Engineer: A phenylalanine juts from a hydrophobic helix near the start of our target, an N-acetylmuramoyl-L-alanine amidase family protein from Bacillaceae, and a 76-residue minibinder gathers around it.

The target: MTLTRKILIIFTTLITLTVSTLNPSTKANSTPTTPISEQSLYRFMPYDVVIDIGHGGIDGGTFHKTILEKDINLTIGLELYKELKKKHYLVGITRTHDYALSDDYHFSAIRSRHQRDLTQRKLIAEGLNPKLLISIHVNYSSSKKARGPMVIYQRRGNSYLIAALLQDNLNKLAQTKHSIVPSSTFFLLQSVDSPALIAEVGYISHPQERALLQQPAYQQQIAQAISNTIDQYFTLYPSIAN

The starting binder: SKEERIRALQAELMALLARILELLSQEGISMQDVAGVFVDPEVYETVMKKVFGNPELLANIIRAADVEQEIAELSQ

Predicted structure:
């Protein structure tokens, strides 16, 4: 095991232990004894946005032949990252290359690669407590007619506000009229307290959208639509931007 | 016993983690920065440079990782 990997493993352990002491269910009726982790967590500038890049490494996500969701997600996510950095947002991104986030999770004997992957993404989101979490995905349907963006929001909180803005902007790009969808089963959306959404940016199962999703110009248009939505969101809700 | 060994290793791990937190704080590395390592290339570079440049911090991390691995192996 390399020195870098040992560092990342211990950092994951530190996040896990810090998040456990701040869990609302374990904190109920607790007197605020201020552990060192609480002092570290009140740093001045919380992340404005964390971009979660769906899948990676051995987990290709949805696919059509050799065209993999994980690669489309990464390209769109990297473009969004550049756009938001140019606008001077404090931005994080869960991966900048092709790998599985499950490789960073070693804290427990969870044997499911999928569960380790989702747990790592949850821990990052909880440790950063960003103003907004956006997870980038590509959809699939057995119907080749299914197309268009789908923005999925948390049933609790106010994430429906940014989800509605994003759905509108992506609908304009894709020439569709879809409504936002509340989360029913998405672990990440159920697990994090930050405003969070999943952007299914199109259907890899739809031949025309599959071709567009591979085009750099269209990928840039998706990223720009998301970036502009984030501007609108923070403009409309300036107390969140603080 | 195996249970006594695990308990001793857990106590060592908690002491190592406490010292690591102190050393990270002395380097100006917050818990937000610790989480930021996974999502922010500038934070990653800054934090890794500080960790590799602090022999005590690096030594404690190496030992903590080895202890954590031994606990996992004994717990199988």
């Amino acid at each position: 095991m390399t020195l870098t990997r040992k560092i990342l493993i211990i950092f994951t352990t530190l996040i896990t232990l810090t998040v456990s002491t701040l869990n609302p269910s374990t904190k109920a009726n607790s007197t605020p004894t201020t552990p060192i982790s609480e002092q570290s967590l009140y740093r001045f500038m919380p992340y404005d946005v964390v971009i979660d890049i769906g899948h990676g490494g051995i987990d290709g996500g949805t696919f059509h032949k050799t065209i993999l969701e994980k690669d489309i997600n990464l390209t769109i996510g990297l473009e969004l990252y550049k756009e938001l950095k140019k606008k001077h947002y404090l931005v994080g991104i869960t991966r900048t290359h092709d790998y599985a986030l499950s490789d960073d999770y070693h804290f427990s004997a969870i044997r499911s690669r999928h569960q380790r992957d989702l747990t790592q993404r949850k821990l990052i989101a909880e440790g950063l407590n960003p103003k907004l979490l956006i997870s980038i995905h590509v959809n699939y349907s057995s119907s080749k007619k299914a197309r268009g963006p789908m923005v999925i929001y948390q049933r609790r909180g106010n994430s429906y506000l940014i989800a509605a803005l994003l759905q509108d902007n992506l609908n304009k790009l894709a020439q569709t009229k879809h409504s936002i969808v509340p989360s029913s089963t998405f672990f990440l959306l159920q697990s994090v307290d930050s405003p969070a959404l999943i952007a299914e940016v199109g259907y890899i199962s739809h031949p025309q959208e599959r071709a567009l999703l591979q085009q750099p110009a269209y990928q840039q248009q998706i990223a720009q639509a998301i970036s502009n939505t984030i501007d609108q969101y923070f403009t409309l809700y300036p107390s969140i931007a603080n | 016993s195996k249970e006594e060994r695990i308990r001793a290793l857990q106590a060592e791990l908690m002491a190592l983690l406490a010292r690591i937190l102190e050393l990270l704080s002395q380097e100006g590395i917050s818990m937000q920065d610790v989480a930021g390592v996974f999502v922010d290339p500038e934070v990653y570079e800054t934090v890794m440079k500080k960790v590799f440049g602090n022999p005590e911090l690096l030594a404690n991390i190496i030992r903590a990782a080895d202890v954590e691995q031994e606990i996992a192996e004994l717990s199988q």

How do they meet?

Analyst: That residue is the target's F11. All four binder helices touch the helix carrying it, and binder helix 2 also reaches a target strand around I93. Every structure here, and every gain, loss or lack of change, is computed rather than measured. Each step mutates the baseline, the best binder so far.

Engineer: We begin with Q32->W, E42->Q and I61->T. Q32 hydrogen-bonds to the target's M45 backbone, E42 grazes its K85, and I61, in helix 4, rests on its I7 and I10. What happens?

Analyst: The mutations are predicted to be tolerated, without gain, so the baseline stays. The pose shifts, W32 and Q42 make no lasting contact, and T61 still meets target I7 and I10. The Q32 hydrogen bond therefore seems dispensable.

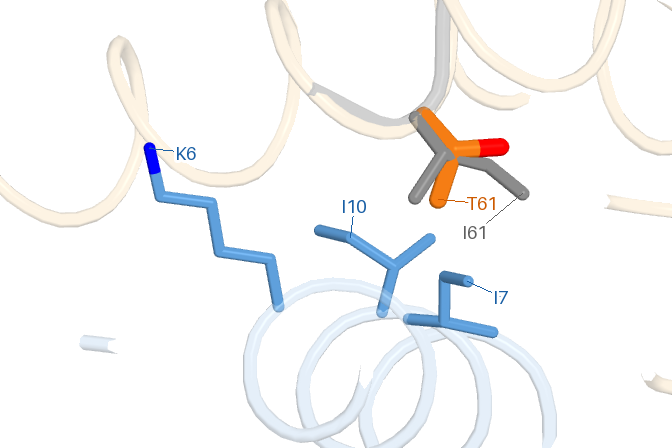
I61->T by target K6, I7 and I10, with the old binder overlaid on the new pose, the old side chain gray, the new orange and target residues blue. Each close-up shows one of several predicted models, with close polar atoms joined by dashes; a bond that most other predictions lack is treated as absent in the text.

Engineer: What about A35->L and I62->S? A35, in helix 2, touches target I15, G127 and L128, while I62, in helix 4, touches target L3.

Analyst: Computed binding goes up, and both enter the baseline. L35 keeps the same partners, perhaps filling the space better. S62 hydrogen-bonds to target K6, and binder L58 and I61 gain contacts with target L3 and K6, respectively. Either mutation could be responsible.

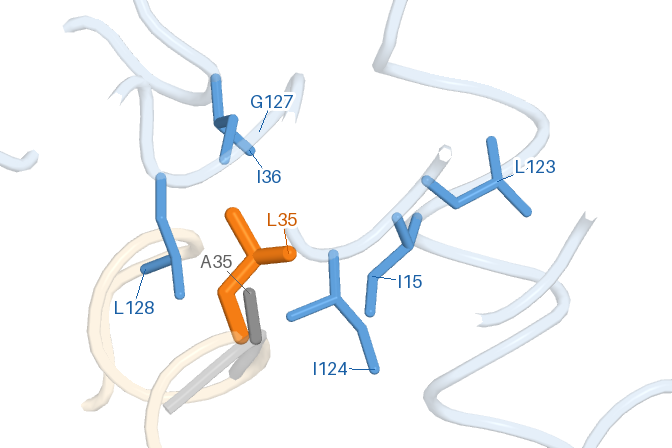
A35->L among target I15, G127 and L128.

Engineer: Next are P41->H and I61->W. P41, in helix 3, brushes target Y81 and T96, and I61 lies against target K6, I7 and I10.

Analyst: The predicted effect is strongly negative. H41 only skims target Y81. W61 reaches target F11 and hydrogen-bonds to the K6 and I7 backbone, but binder L17 loses target T13. The indole may crowd the helices, or losing proline may loosen the binder.

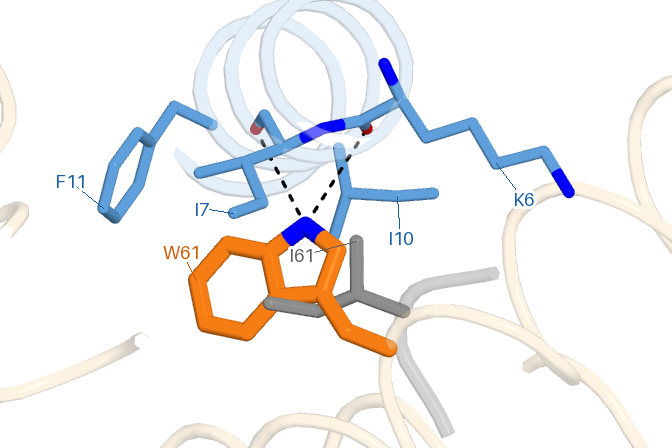
I61->W beside target K6, I7, I10 and F11.

Engineer: And F38->Y, I61->Y and A65->L? F38, in helix 2, sits among target L8, F11, I15, D104 and I124. I61 and A65 share target K6 and I10, with I61 also on I7.

Analyst: Computed binding goes down sharply. No reliable pose emerges, so contacts cannot explain it. Enlarging three interface residues together may leave too little room.

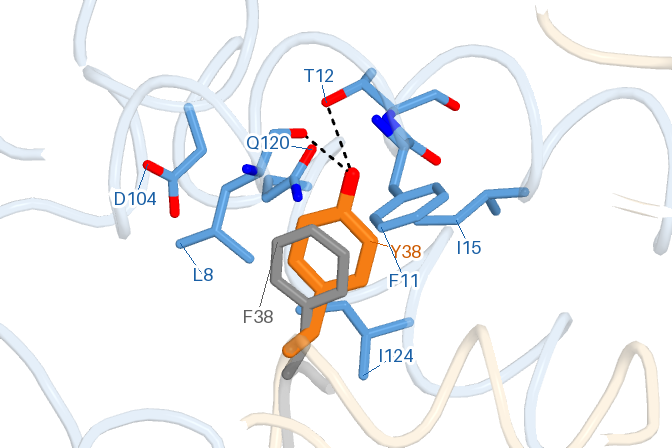
F38->Y with target L8, F11, I15, D104 and I124.

Engineer: Take M31->I, Q32->L and V39->H, all in helix 2. M31 covers target L14, I15 and T18, and Q32 now only grazes the target, including M45. V39 nestles against target G92, I93, T94 and L128, pairing backbones with I93.

Analyst: This step is predicted to be damaging. The pose moves, I31 keeps only target T18, and L32 has no stable partner. H39 leaves the strand and merely brushes target F107. Losing that anchor is a plausible cause, though it is not isolated here.

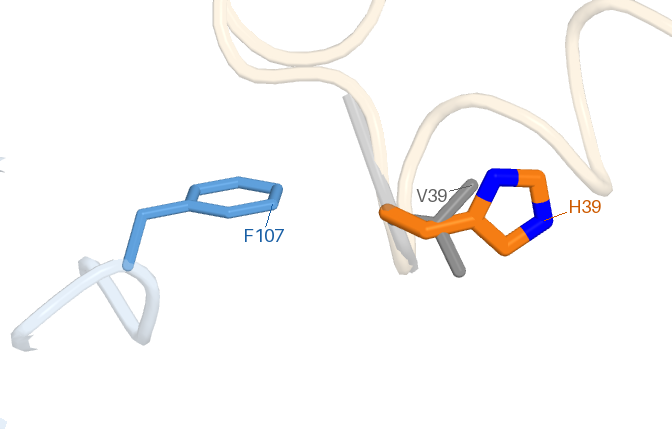
V39->H near target F107, with the old binder overlaid on the new pose.

Engineer: How about L35->A, V37->F and F52->T? L35 meets target I15, G127 and L128, V37 meets target F11, and F52, in helix 3, covers target L3 and I7.

Analyst: The predicted effect is negative. F37 adds target I7 and L8, but A35 loses target I15, and T52 hardly reaches target L3. The added ring apparently cannot make up for thinner hydrophobic packing elsewhere.

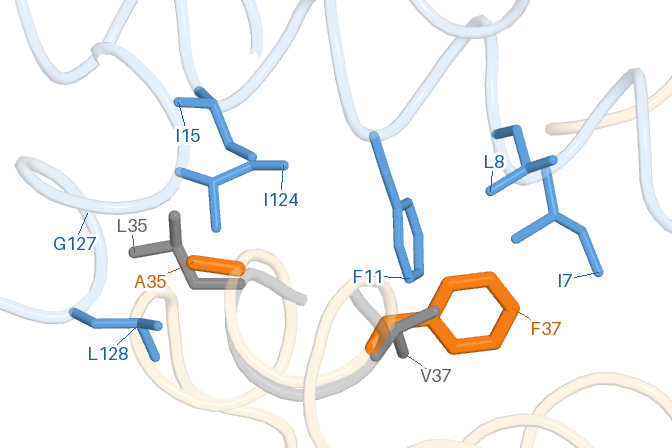
L35->A and V37->F with target I7, L8, F11, I15 and L128.

Engineer: What does F38->W do alone, in the pocket lined by target L8, F11, I15, D104 and I124?

Analyst: Computed binding goes down. Tryptophan keeps those partners and adds a hydrogen bond to target D104, so the contacts do not explain the loss. The larger ring may fit the pocket less comfortably.

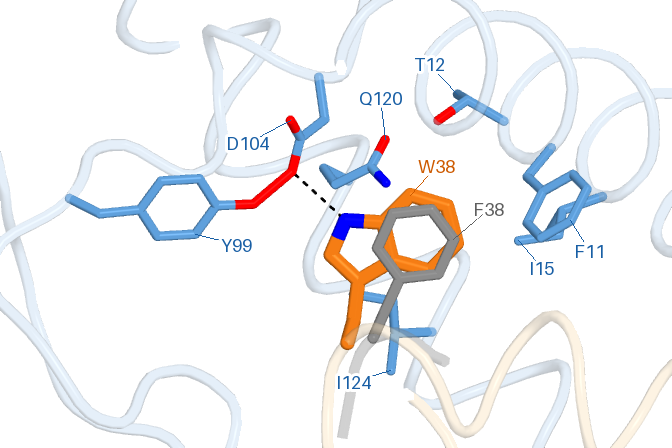
F38->W amid target F11, I15, D104 and I124.

Engineer: And F38->L in that pocket, together with Q32->S, where glutamine lightly touches target F44, M45, Y47, G127 and L128?

Analyst: The pair is predicted to be damaging. S32 settles against target F44, but L38 retains only target I15 and I124. Leucine probably cannot span the pocket as a flat ring does.

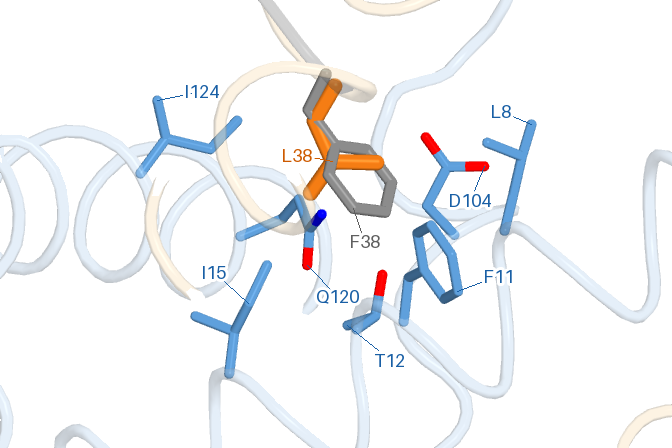
F38->L with target L8, F11, I15 and I124.

Engineer: Now S30->Y, in the loop before helix 2. In this baseline the serine has no persistent target contact.

Analyst: It is predicted to be advantageous and joins the baseline. Y30 lies against target R43, although binder L58 loses target L3. An aromatic face suits arginine's flat, charged group, which may explain the gain.

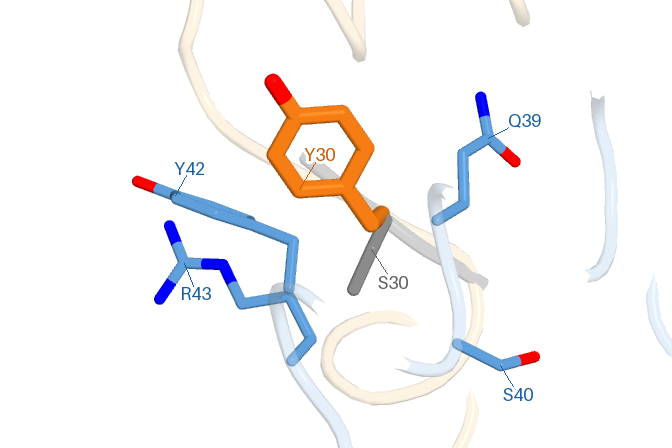
S30->Y near target Y42 and R43.

Engineer: Then come L35->M, F38->Y and E42->Q. L35 touches target I15, G127 and L128, F38 occupies its pocket, and E42 skims target K85.

Analyst: Computed binding goes down a long way. M35 adds target T18, Q42 still skims K85, and Y38 hydrogen-bonds to target T12 and the L8 backbone. No lost contact accounts for this. Burying the hydroxyl may cost more than those bonds repay, but the other mutations could contribute.

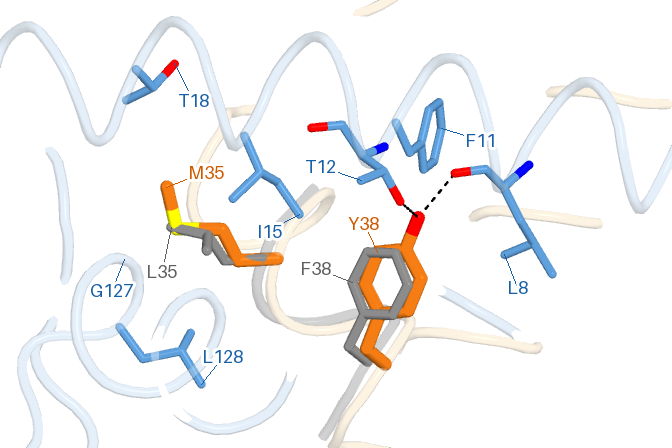
F38->Y and L35->M with target L8, T12, I15, T18 and L128.

Engineer: What of S1->G and Q69->E? S1 makes no regular target contact, and Q69, in helix 4, leans on target F107.

Analyst: The predicted effect is neutral, leaving the baseline as it is. G1 stays free and E69 still leans on target F107, probably because glutamate and glutamine have similar shapes.

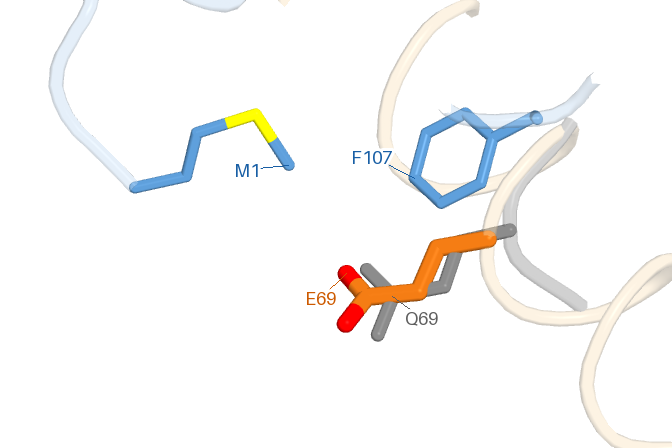
Q69->E with target M1 and F107.

Engineer: Consider Q32->R and F38->H. Q32 loosely borders target residues including M45 and Y47, while F38 bridges target L8, F11 and I15 to D104 and I124.

Analyst: These are predicted to be very damaging. R32 hydrogen-bonds to the target's M45 backbone and touches its Y47, but H38 keeps only target L8 and I124. A smaller, polar ring seems poorly matched to this mostly hydrophobic pocket.

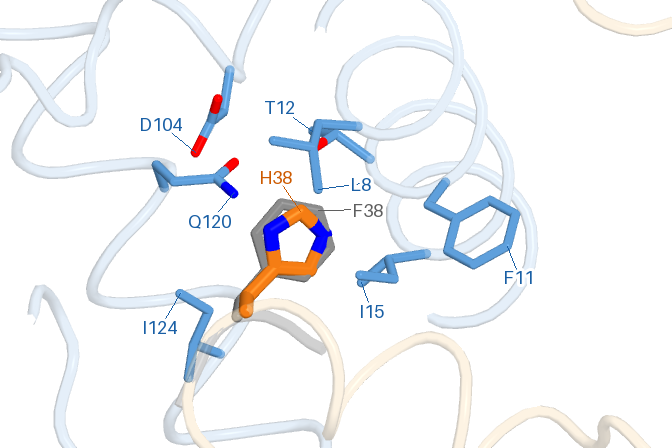
F38->H among target L8, F11, I15 and I124.

Engineer: What about V39->A alone? Valine contacts target G92, I93, T94 and L128, with the backbone hydrogen bond to I93.

Analyst: The predicted effect is large and negative. The backbone bond survives, but the packing around it disappears, and binder L35 loses target L128. Valine's branched side chain likely seats this end of helix 2 in a way the bond alone cannot.

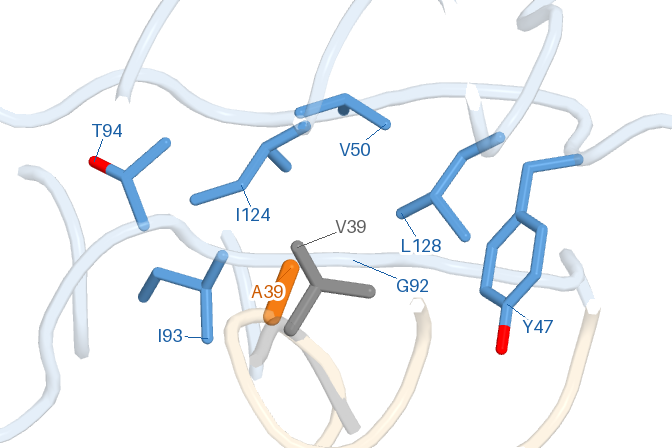
V39->A beside target G92, I93, T94 and L128.

Engineer: Next are Y44->H, D66->F and E68->K. Y44, in helix 3, grazes target T4 and L8. In helix 4, D66 forms a salt bridge with target K6, and E68 hydrogen-bonds to target T13 and touches F107.

Analyst: The predicted effect is positive, and all three carry forward. H44 and F66 have no settled contact, and target K6 loses both the salt bridge and its bond to binder S62. K68 lies along target I9 and F107 and hydrogen-bonds to the F107 backbone. Lysine's long carbon chain and terminal amine suit that arrangement, though its share of the gain is unknown.

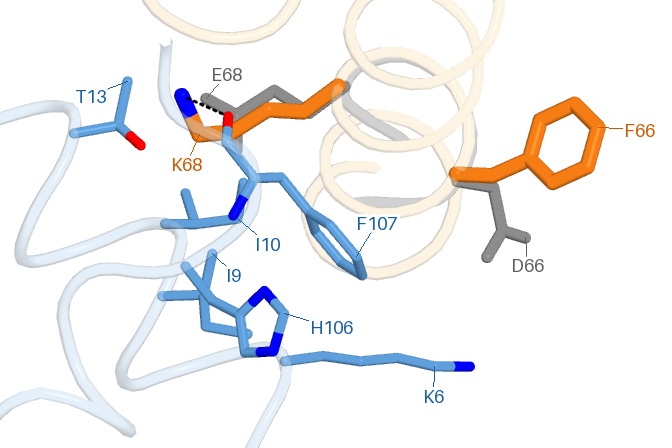
E68->K and D66->F with target K6, I9, T13 and F107.

Engineer: And F38->Y, L58->V and Q69->T? F38's pocket contacts now include target T12, while in helix 4, L58 touches target L3 and Q69 touches target F107.

Analyst: Computed binding goes down. Y38 again hydrogen-bonds to target L8 and T12, and V58 keeps target L3. T69 leaves target F107, and binder K68 loses its backbone bond there. The buried hydroxyl, the looser hold on that loop, or both may be responsible.

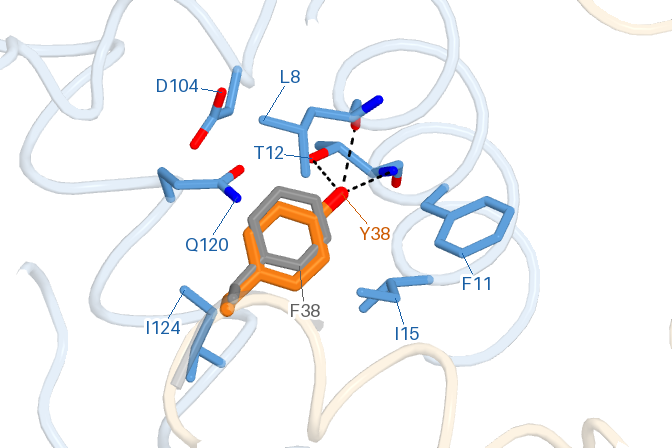
F38->Y amid target L8, F11, T12 and I15.

Engineer: Which design comes out best overall?

Analyst: The one carrying S30->Y, A35->L, Y44->H, I62->S, D66->F and E68->K, whose predicted binding is far better than the starting binder's.

Its sequence: SKEERIRALQAELMALLARILELLSQEGIYMQDVLGVFVDPEVHETVMKKVFGNPELLANISRAAFVKQEIAELSQ

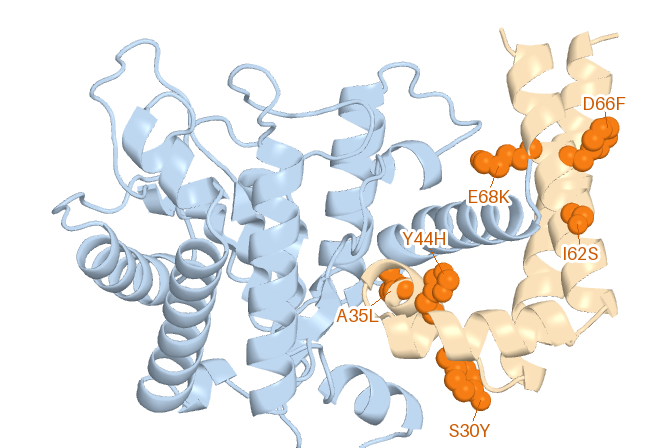
The final complex, target pale blue and binder pale orange, with side chains that differ from the start as orange spheres.

Engineer: So what does this target want from a binder?

Analyst: The predictions favor closely fitted hydrophobic side chains around the target's F11 helix and I93 strand. Binder position 38 prefers phenylalanine: tryptophan does worse alone, and every step containing tyrosine, leucine or histidine there also does worse. Position 39 prefers valine, which adds packing to the backbone pairing. At the edge, the predictions favor tyrosine at 30 against target R43. Leucine at 35 by target I15 and L128, and lysine at 68 by target F107, look useful too, though each arrives with other mutations.

They disfavor shrinking 39 or making it polar and, less certainly, large aromatics at 61, where threonine is tolerated. Extra hydrogen bonds in the pocket around binder 38 bring no predicted gain, so the fit of a nonpolar ring appears to matter more there.